# Minibinder variants against the Staphylococcus arginine repressor

Target, the Staphylococcus arginine repressor: MKKSKRLEIVSTIVKKHKIYKKEQIISYIEEYFGVRYSATTIAKDLKELNIYRVPIDCETWIYKAINNQTEQEMREKFRHYCEHEVLSSIINGSYIIVKTSPGFAQGINYFIDQLNIEEILGTVSGNDTTLILTASNDMAEYVYAKLFK

Starting binder: SKAEELKELVKYFKKEKPSFAEIIDELQDFQDEVLLKFNEVFPGDIDEDDASEEAKELHRIAYKISQAIKLISRESKKLSDEELRKEVLEILEQ

In silico complex, binder last:
Amino acid sequence: MKKSKRLEIVSTIVKKHKIYKKEQIISYIEEYFGVRYSATTIAKDLKELNIYRVPIDCETWIYKAINNQTEQEMREKFRHYCEHEVLSSIINGSYIIVKTSPGFAQGINYFIDQLNIEEILGTVSGNDTTLILTASNDMAEYVYAKLFK
Amino acid sequence: SKAEELKELVKYFKKEKPSFAEIIDELQDFQDEVLLKFNEVFPGDIDEDDASEEAKELHRIAYKISQAIKLISRESKKLSDEELRKEVLEILEQ
């Protein structure tokens, strides 16, 4: 099959499944398309797709896509949204209170979820207010700077 | 080496006692460097079962950093600042 199609398939497999070994990708492609690629071919595909080995526990790595272009686009969309729709933001203990134009609070929540900030324990949005929960005041200050500065 | 760099970072944390937010920032920056080196010495064309001793060491460092960050992020309200600082440093020094 064409390289461009194979790259799309490899990317999809890594996004939908927990992939620890290239053999898993090889096996999925063989099962669905009847073609068995070499580990060397799949290794080149993973490198081209910016899919790297990332430690997840004391003895295990997983293949994970690092898509800086999509993350950069999301950060720019978030910045633009805040410039136009966020009326105020303050830190209150371990959480951040964000006031928005009416109807825009859930949009803030959506963008925050897409940014995957581990220090955020959760968010809740109403019509014009989003609450961002963190573990402590120090973490709230860190998250605030990361989101709004 | 990354192990020596981690020891120097730990010395800095002990001496300067930065805020936990600053600790997370420094650990995240260092972890990015460790992850880049890990994939440099253990690229995808090396079999998953054939990690060198250098790759295994880089893995342990990255994992310790992840555990320290998770401790700060998830346990801050359960521990005093003094207790949390002590446990973070113990993880990094393992």

All structures and outcomes here are computed predictions, not measurements.

## p.Asp45His + p.His59Glu

Binder Asp45, in a loop, grazes target Ala43. Binder His59, on helix 3, nestles against target Pro55 and Cys58 through Trp61, hydrogen-bonding to the Asp57 and Cys58 backbone. Predicted call against the start: worse.

The mutant cannot be placed reliably. Glutamate may be a poor substitute for a ring near target Asp57 and Glu59, though neither change is isolated.

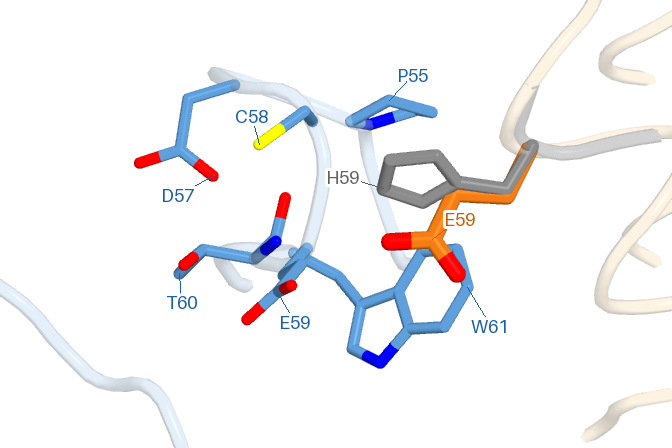
Binder p.His59Glu on the starting pose, with the old side chain gray, the new one orange, and target Pro55 and Asp57 through Trp61 blue. In every panel, a dashed line is a polar contact in that particular model; the discussion ignores those that don't recur across predictions.

## p.Gln28Lys + p.Phe38Tyr

On binder helix 2, Gln28 hydrogen-bonds to target Tyr142, and Phe38 rests against target Arg53, Pro55 and Trp61. For this mutant, predicted binding deteriorates.

No dependable pose emerges. The added hydroxyl may crowd the phenylalanine's site, or lysine may share responsibility.

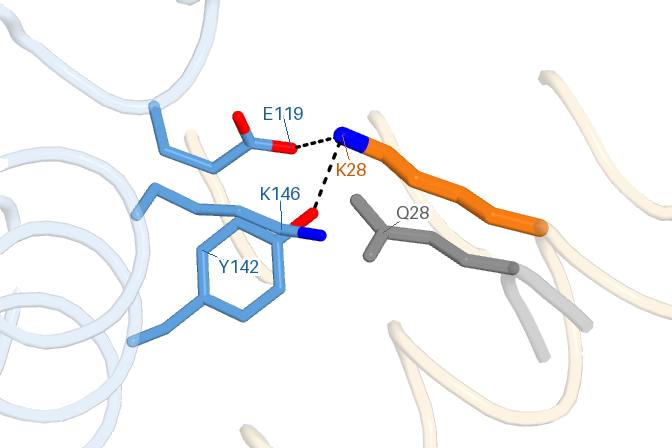
Binder p.Gln28Lys with target Glu119, Tyr142 and Lys146.

## p.Asn39Val + p.Gly44Asn

Binder Asn39, on helix 2, touches target Tyr52 and hydrogen-bonds to the Arg53 backbone. In the binder's following loop, the Gly44 backbone bonds to target Lys22. The mutant's predicted affinity decreases.

Its placement is uncertain. Valine cannot make asparagine's side-chain hydrogen bond, which may contribute.

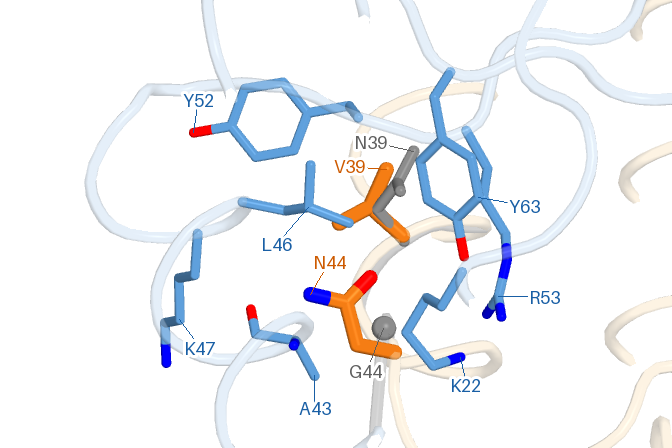
Binder p.Asn39Val + p.Gly44Asn on the starting pose, near target Lys22, Tyr52 and Arg53.

## p.Phe38Val + p.Asn39Leu

Binder Phe38 and Asn39 together cover target Tyr52, Arg53, Pro55 and Trp61. Predicted call: worse.

No convincing complex forms, plausibly because an aromatic ring and a hydrogen-bonding amide disappear together.

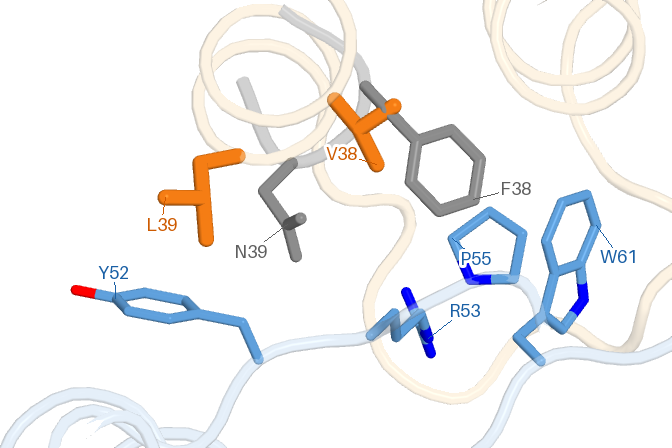
Binder p.Phe38Val + p.Asn39Leu on the starting pose, near target Tyr52, Arg53, Pro55 and Trp61.

## p.Gln28Glu + p.Ile46Glu

Binder Gln28 bonds to target Tyr142, and the loop backbone of binder Ile46 bonds to target Arg53. Binding is expected to deteriorate.

The pose is unresolved. Glutamate could in principle keep both bonds, so the contacts offer no clear explanation.

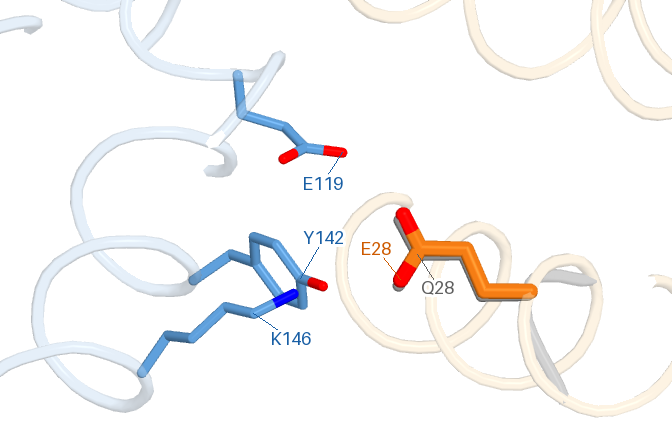
Binder p.Gln28Glu on the starting pose, near target Glu119, Tyr142 and Lys146.

## p.Gln28Asn + p.Tyr63Arg

Binder Gln28 reaches target Tyr142, while binder Tyr63, on helix 3, lies against target Asp57 and Cys58. Modelled affinity decreases.

There is no reliable pose. Asparagine may be too short, and arginine may pack less well than the ring despite the nearby acid.

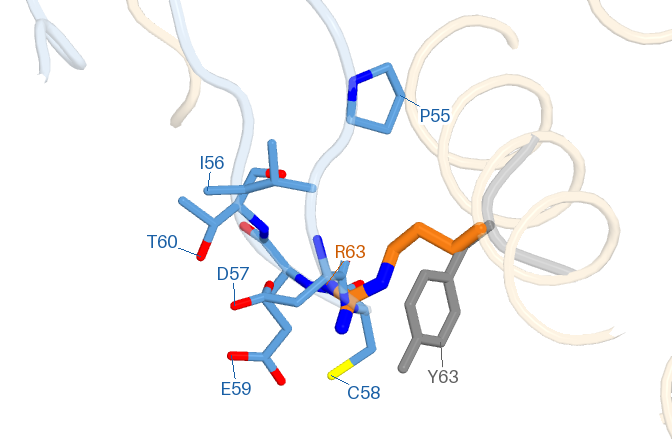
Binder p.Tyr63Arg on the starting pose, near target Pro55 through Thr60.

## p.Asp49Ile + p.Ile72Phe

Binder loop residue Asp49 forms a salt bridge with target Lys21, and binder Ile72, on helix 3, meets target Met139. Predicted call: worse.

Placement is again uncertain. Isoleucine cannot pair with the lysine's charge, and phenylalanine may crowd the methionine. The start remains the best design so far.

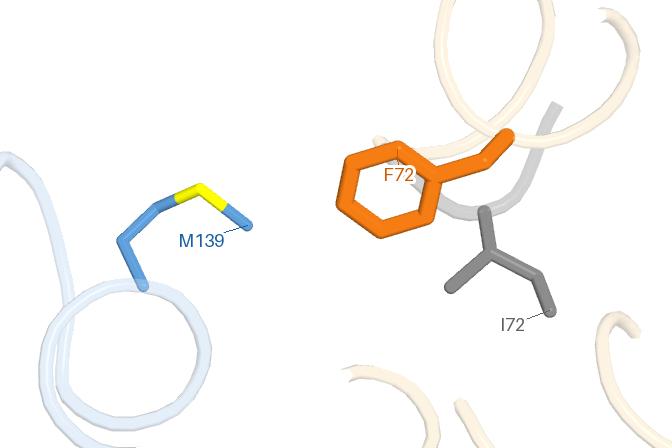
Binder p.Ile72Phe with target Met139.

## p.Ala62Tyr + p.Lys77Gly

Binder Ala62, on helix 3, hardly reaches target Pro55, and binder loop residue Lys77 brushes target Ala135. Predicted binding improves greatly, and both changes are carried forward.

Binder Tyr62 lies against target Val54 and Pro55, probably covering nonpolar surface that alanine leaves open. Binder Gly77 only skims target Ala135 and Ser136, but its neighbours engage: Ser73 touches target Glu118, Arg74 forms a salt bridge with it, and Ser76 bonds to target Ser136. Glycine's flexibility may let this segment settle, so either change could matter.

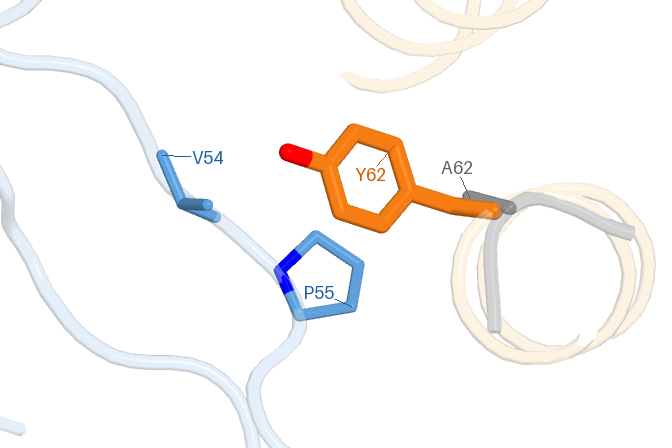
Binder p.Ala62Tyr with target Val54 and Pro55.

## p.Arg74Tyr + p.Gly77Ser

Binder Arg74, on helix 3, pairs with target Glu118, and binder Gly77 skims target Ala135 and Ser136. Predicted affinity is maintained, and neither change is kept.

Binder Tyr74 bonds to the target's Glu118 backbone and contacts Glu118 and Leu121, while binder Ser77 bonds to the target's Ala135 backbone. These gains may offset losing the salt bridge and binder Ser73's contact with Glu118.

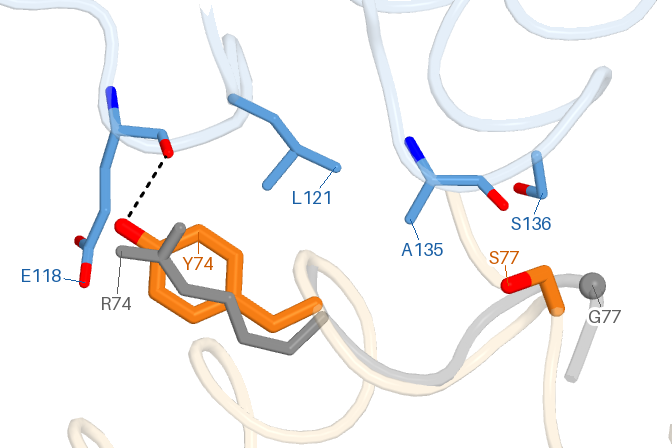
Binder p.Arg74Tyr + p.Gly77Ser with target Glu118, Leu121, Ala135 and Ser136.

## p.Phe42Tyr + p.Asp49Thr

Binder loop residue Phe42 rests on target Arg53 and Trp61, its backbone bonding to Arg53. Binder Asp49 pairs with target Lys21. Predicted call against the best design so far: worse.

Tyrosine keeps the ring's contacts, but threonine has no steady partner, and the loop's hydrogen bonds to target Lys22 and Arg53 rearrange. The missing salt bridge is a plausible cause.

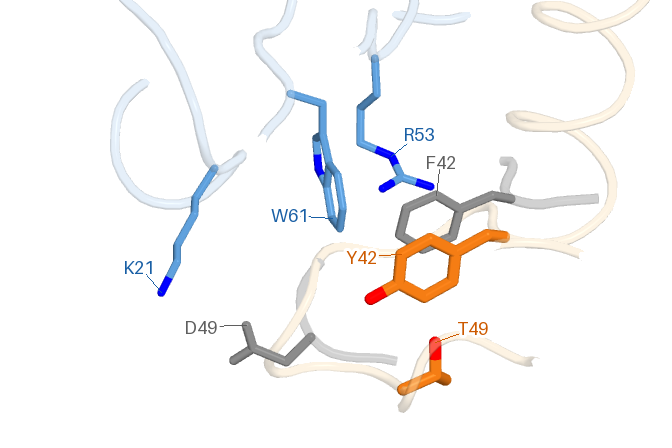
Binder p.Phe42Tyr + p.Asp49Thr with target Lys21, Arg53 and Trp61.

## p.Ala21Ser + p.Leu35Val

On binder helix 2, Ala21 touches target Tyr142, and Leu35 spans target Tyr52 and Val54. Computed binding deteriorates.

Serine retains Tyr142, but valine reaches only Tyr52. Binder Ile24, Tyr62 and Ser73 lose target Tyr142, Val54 and Glu118, respectively, suggesting generally looser packing.

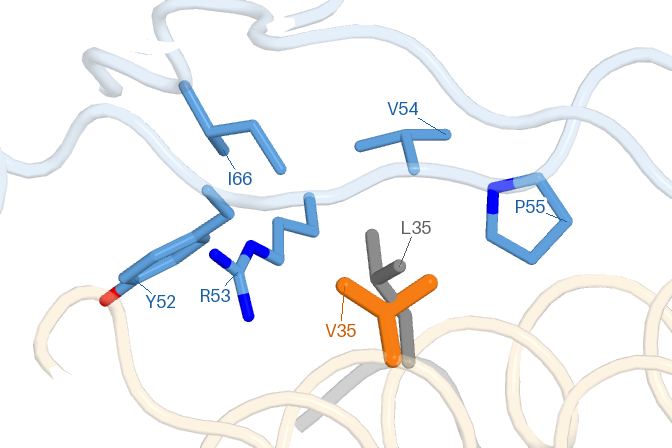
Binder p.Leu35Val with target Tyr52 through Pro55 and Ile66.

## p.Phe42Val + p.Asp49Val

Binder Phe42 covers target Arg53 and Trp61, and binder Asp49 pairs with target Lys21. Predicted affinity decreases sharply.

No trustworthy pose remains. Removing both ring and charge probably deprives the loop of its anchors.

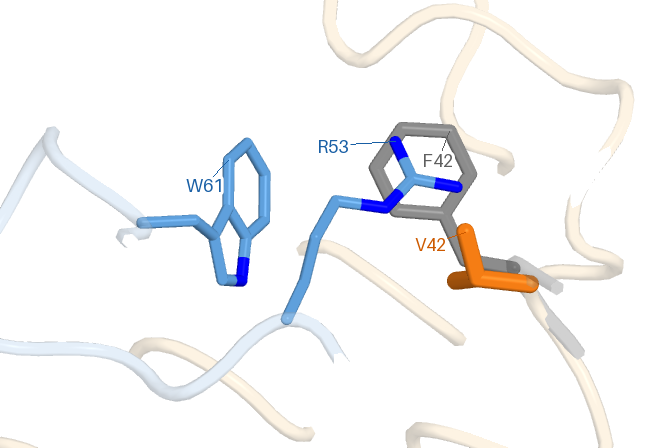
Binder p.Phe42Val with target Arg53 and Trp61.

## p.Gln28Lys + p.Gly44Ala

Binder Gln28 now only grazes target Glu119, Tyr142 and Lys146, while the binder's Gly44 backbone bonds to target Lys22. Predicted call: better. Both changes are carried forward.

Salt bridges join binder Lys28 to target Glu119 and binder Asp25 to target Lys146. Binder Ala44 keeps the backbone bond and sets its methyl against target Ala43 and Leu46. Charge pairing and packing may both help. Lysine's earlier poor showing may reflect the accompanying p.Phe38Tyr or the different background.

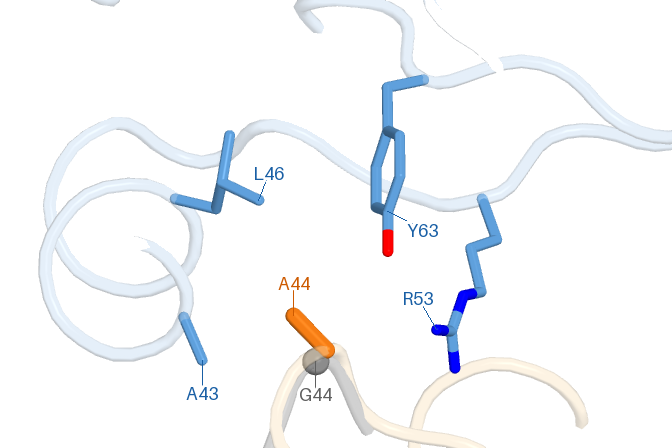
Binder p.Gly44Ala with target Ala43, Leu46, Arg53 and Tyr63.

## p.Phe42Tyr + p.Arg60Lys

Binder Phe42 sits against target Arg53 and Trp61, while binder Arg60, on helix 3, has no lasting target contact. Predicted binding persists about unchanged, and neither change is kept.

Tyrosine preserves the contacts, lysine stays unengaged, and binder Leu35 picks up target Tyr52. The hydroxyl seems tolerated, which points to p.Asp49Thr as the liability in its earlier pairing.

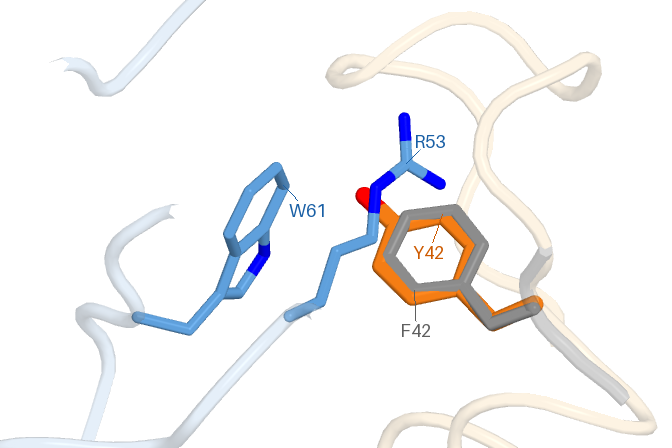
Binder p.Phe42Tyr with target Arg53 and Trp61.

## p.Phe20Ile + p.Phe42Glu

Binder Phe20, on helix 2, brushes target Met139, and binder Phe42 covers target Arg53 and Trp61. Modelled affinity decreases sharply.

Isoleucine touches target Asp138, and glutamate forms a salt bridge with Arg53 but gives up the ring's packing and the backbone bond. Binder Asp25 loses its bonds to target Tyr142 and Lys146, and binder Phe38 leaves target Pro55. Charge apparently cannot replace the ring, although isoleucine may also contribute.

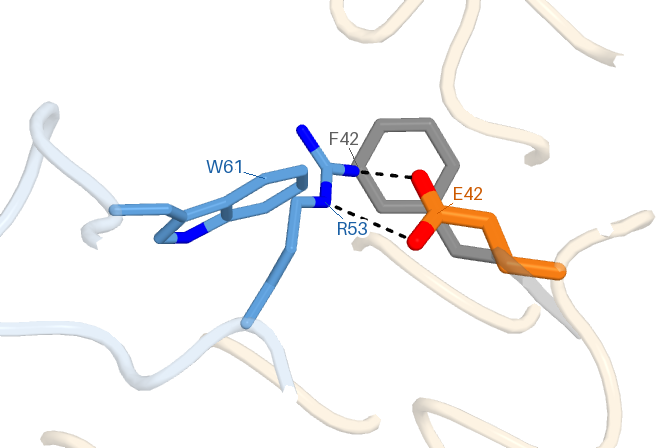
Binder p.Phe42Glu with target Arg53 and Trp61.

## p.Leu35Ala + p.Leu36Phe

On binder helix 2, Leu35 contacts target Val54 and Leu36 contacts target Tyr52. Predicted call: worse.

Neither replacement holds a steady contact. Alanine is probably too short, and phenylalanine may be the wrong shape.

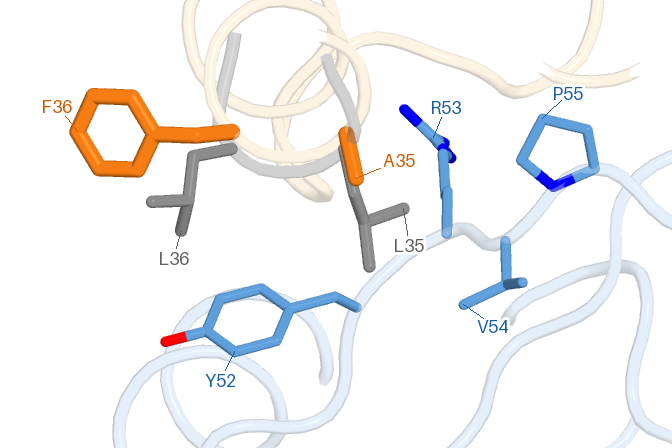
Binder p.Leu35Ala + p.Leu36Phe with target Tyr52 through Pro55.

## Best design: p.Gln28Lys + p.Gly44Ala + p.Ala62Tyr + p.Lys77Gly

This design has a confidently modelled interface and is predicted to bind far better than the start.

Final binder: SKAEELKELVKYFKKEKPSFAEIIDELKDFQDEVLLKFNEVFPADIDEDDASEEAKELHRIYYKISQAIKLISRESGKLSDEELRKEVLEILEQ

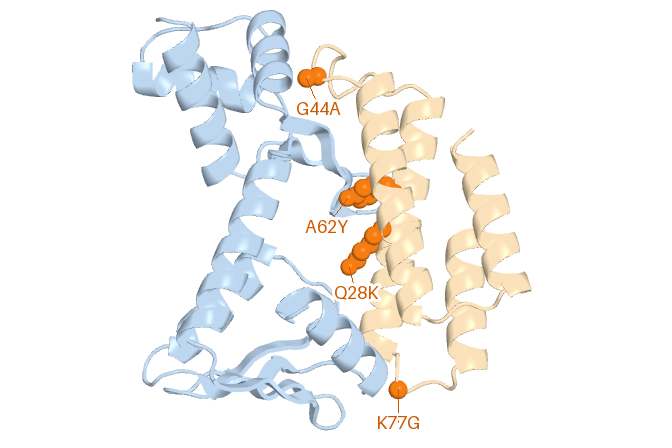
The final complex, with the target pale blue, the binder pale orange and side chains that differ from the start as orange spheres.

## What this target wants from a binder

Because changes come in pairs, single-position preferences are inferred. The predictions favor broad cover of the target's Tyr52 to Trp61 stretch: rings at binder positions 38, 42, 59, 62 and 63, leucines at 35 and 36, and a hydrogen-bonding asparagine at 39. Position 42 accepts phenylalanine or tyrosine.

They also favor complementary charges, with binder Glu48 and Asp49 facing target Lys21, Lys22 and Arg53, binder Lys28 facing target Glu119, and binder Asp25 facing target Lys146. Nonpolar binder Ala21, Ile24 and Ile72 cover target Met139 and Tyr142, and small residues appear to suit binder loop positions 44 and 77.

The predictions argue against replacing the binder's interface rings with aliphatic or charged groups, shortening Leu35, or removing the acid at position 49.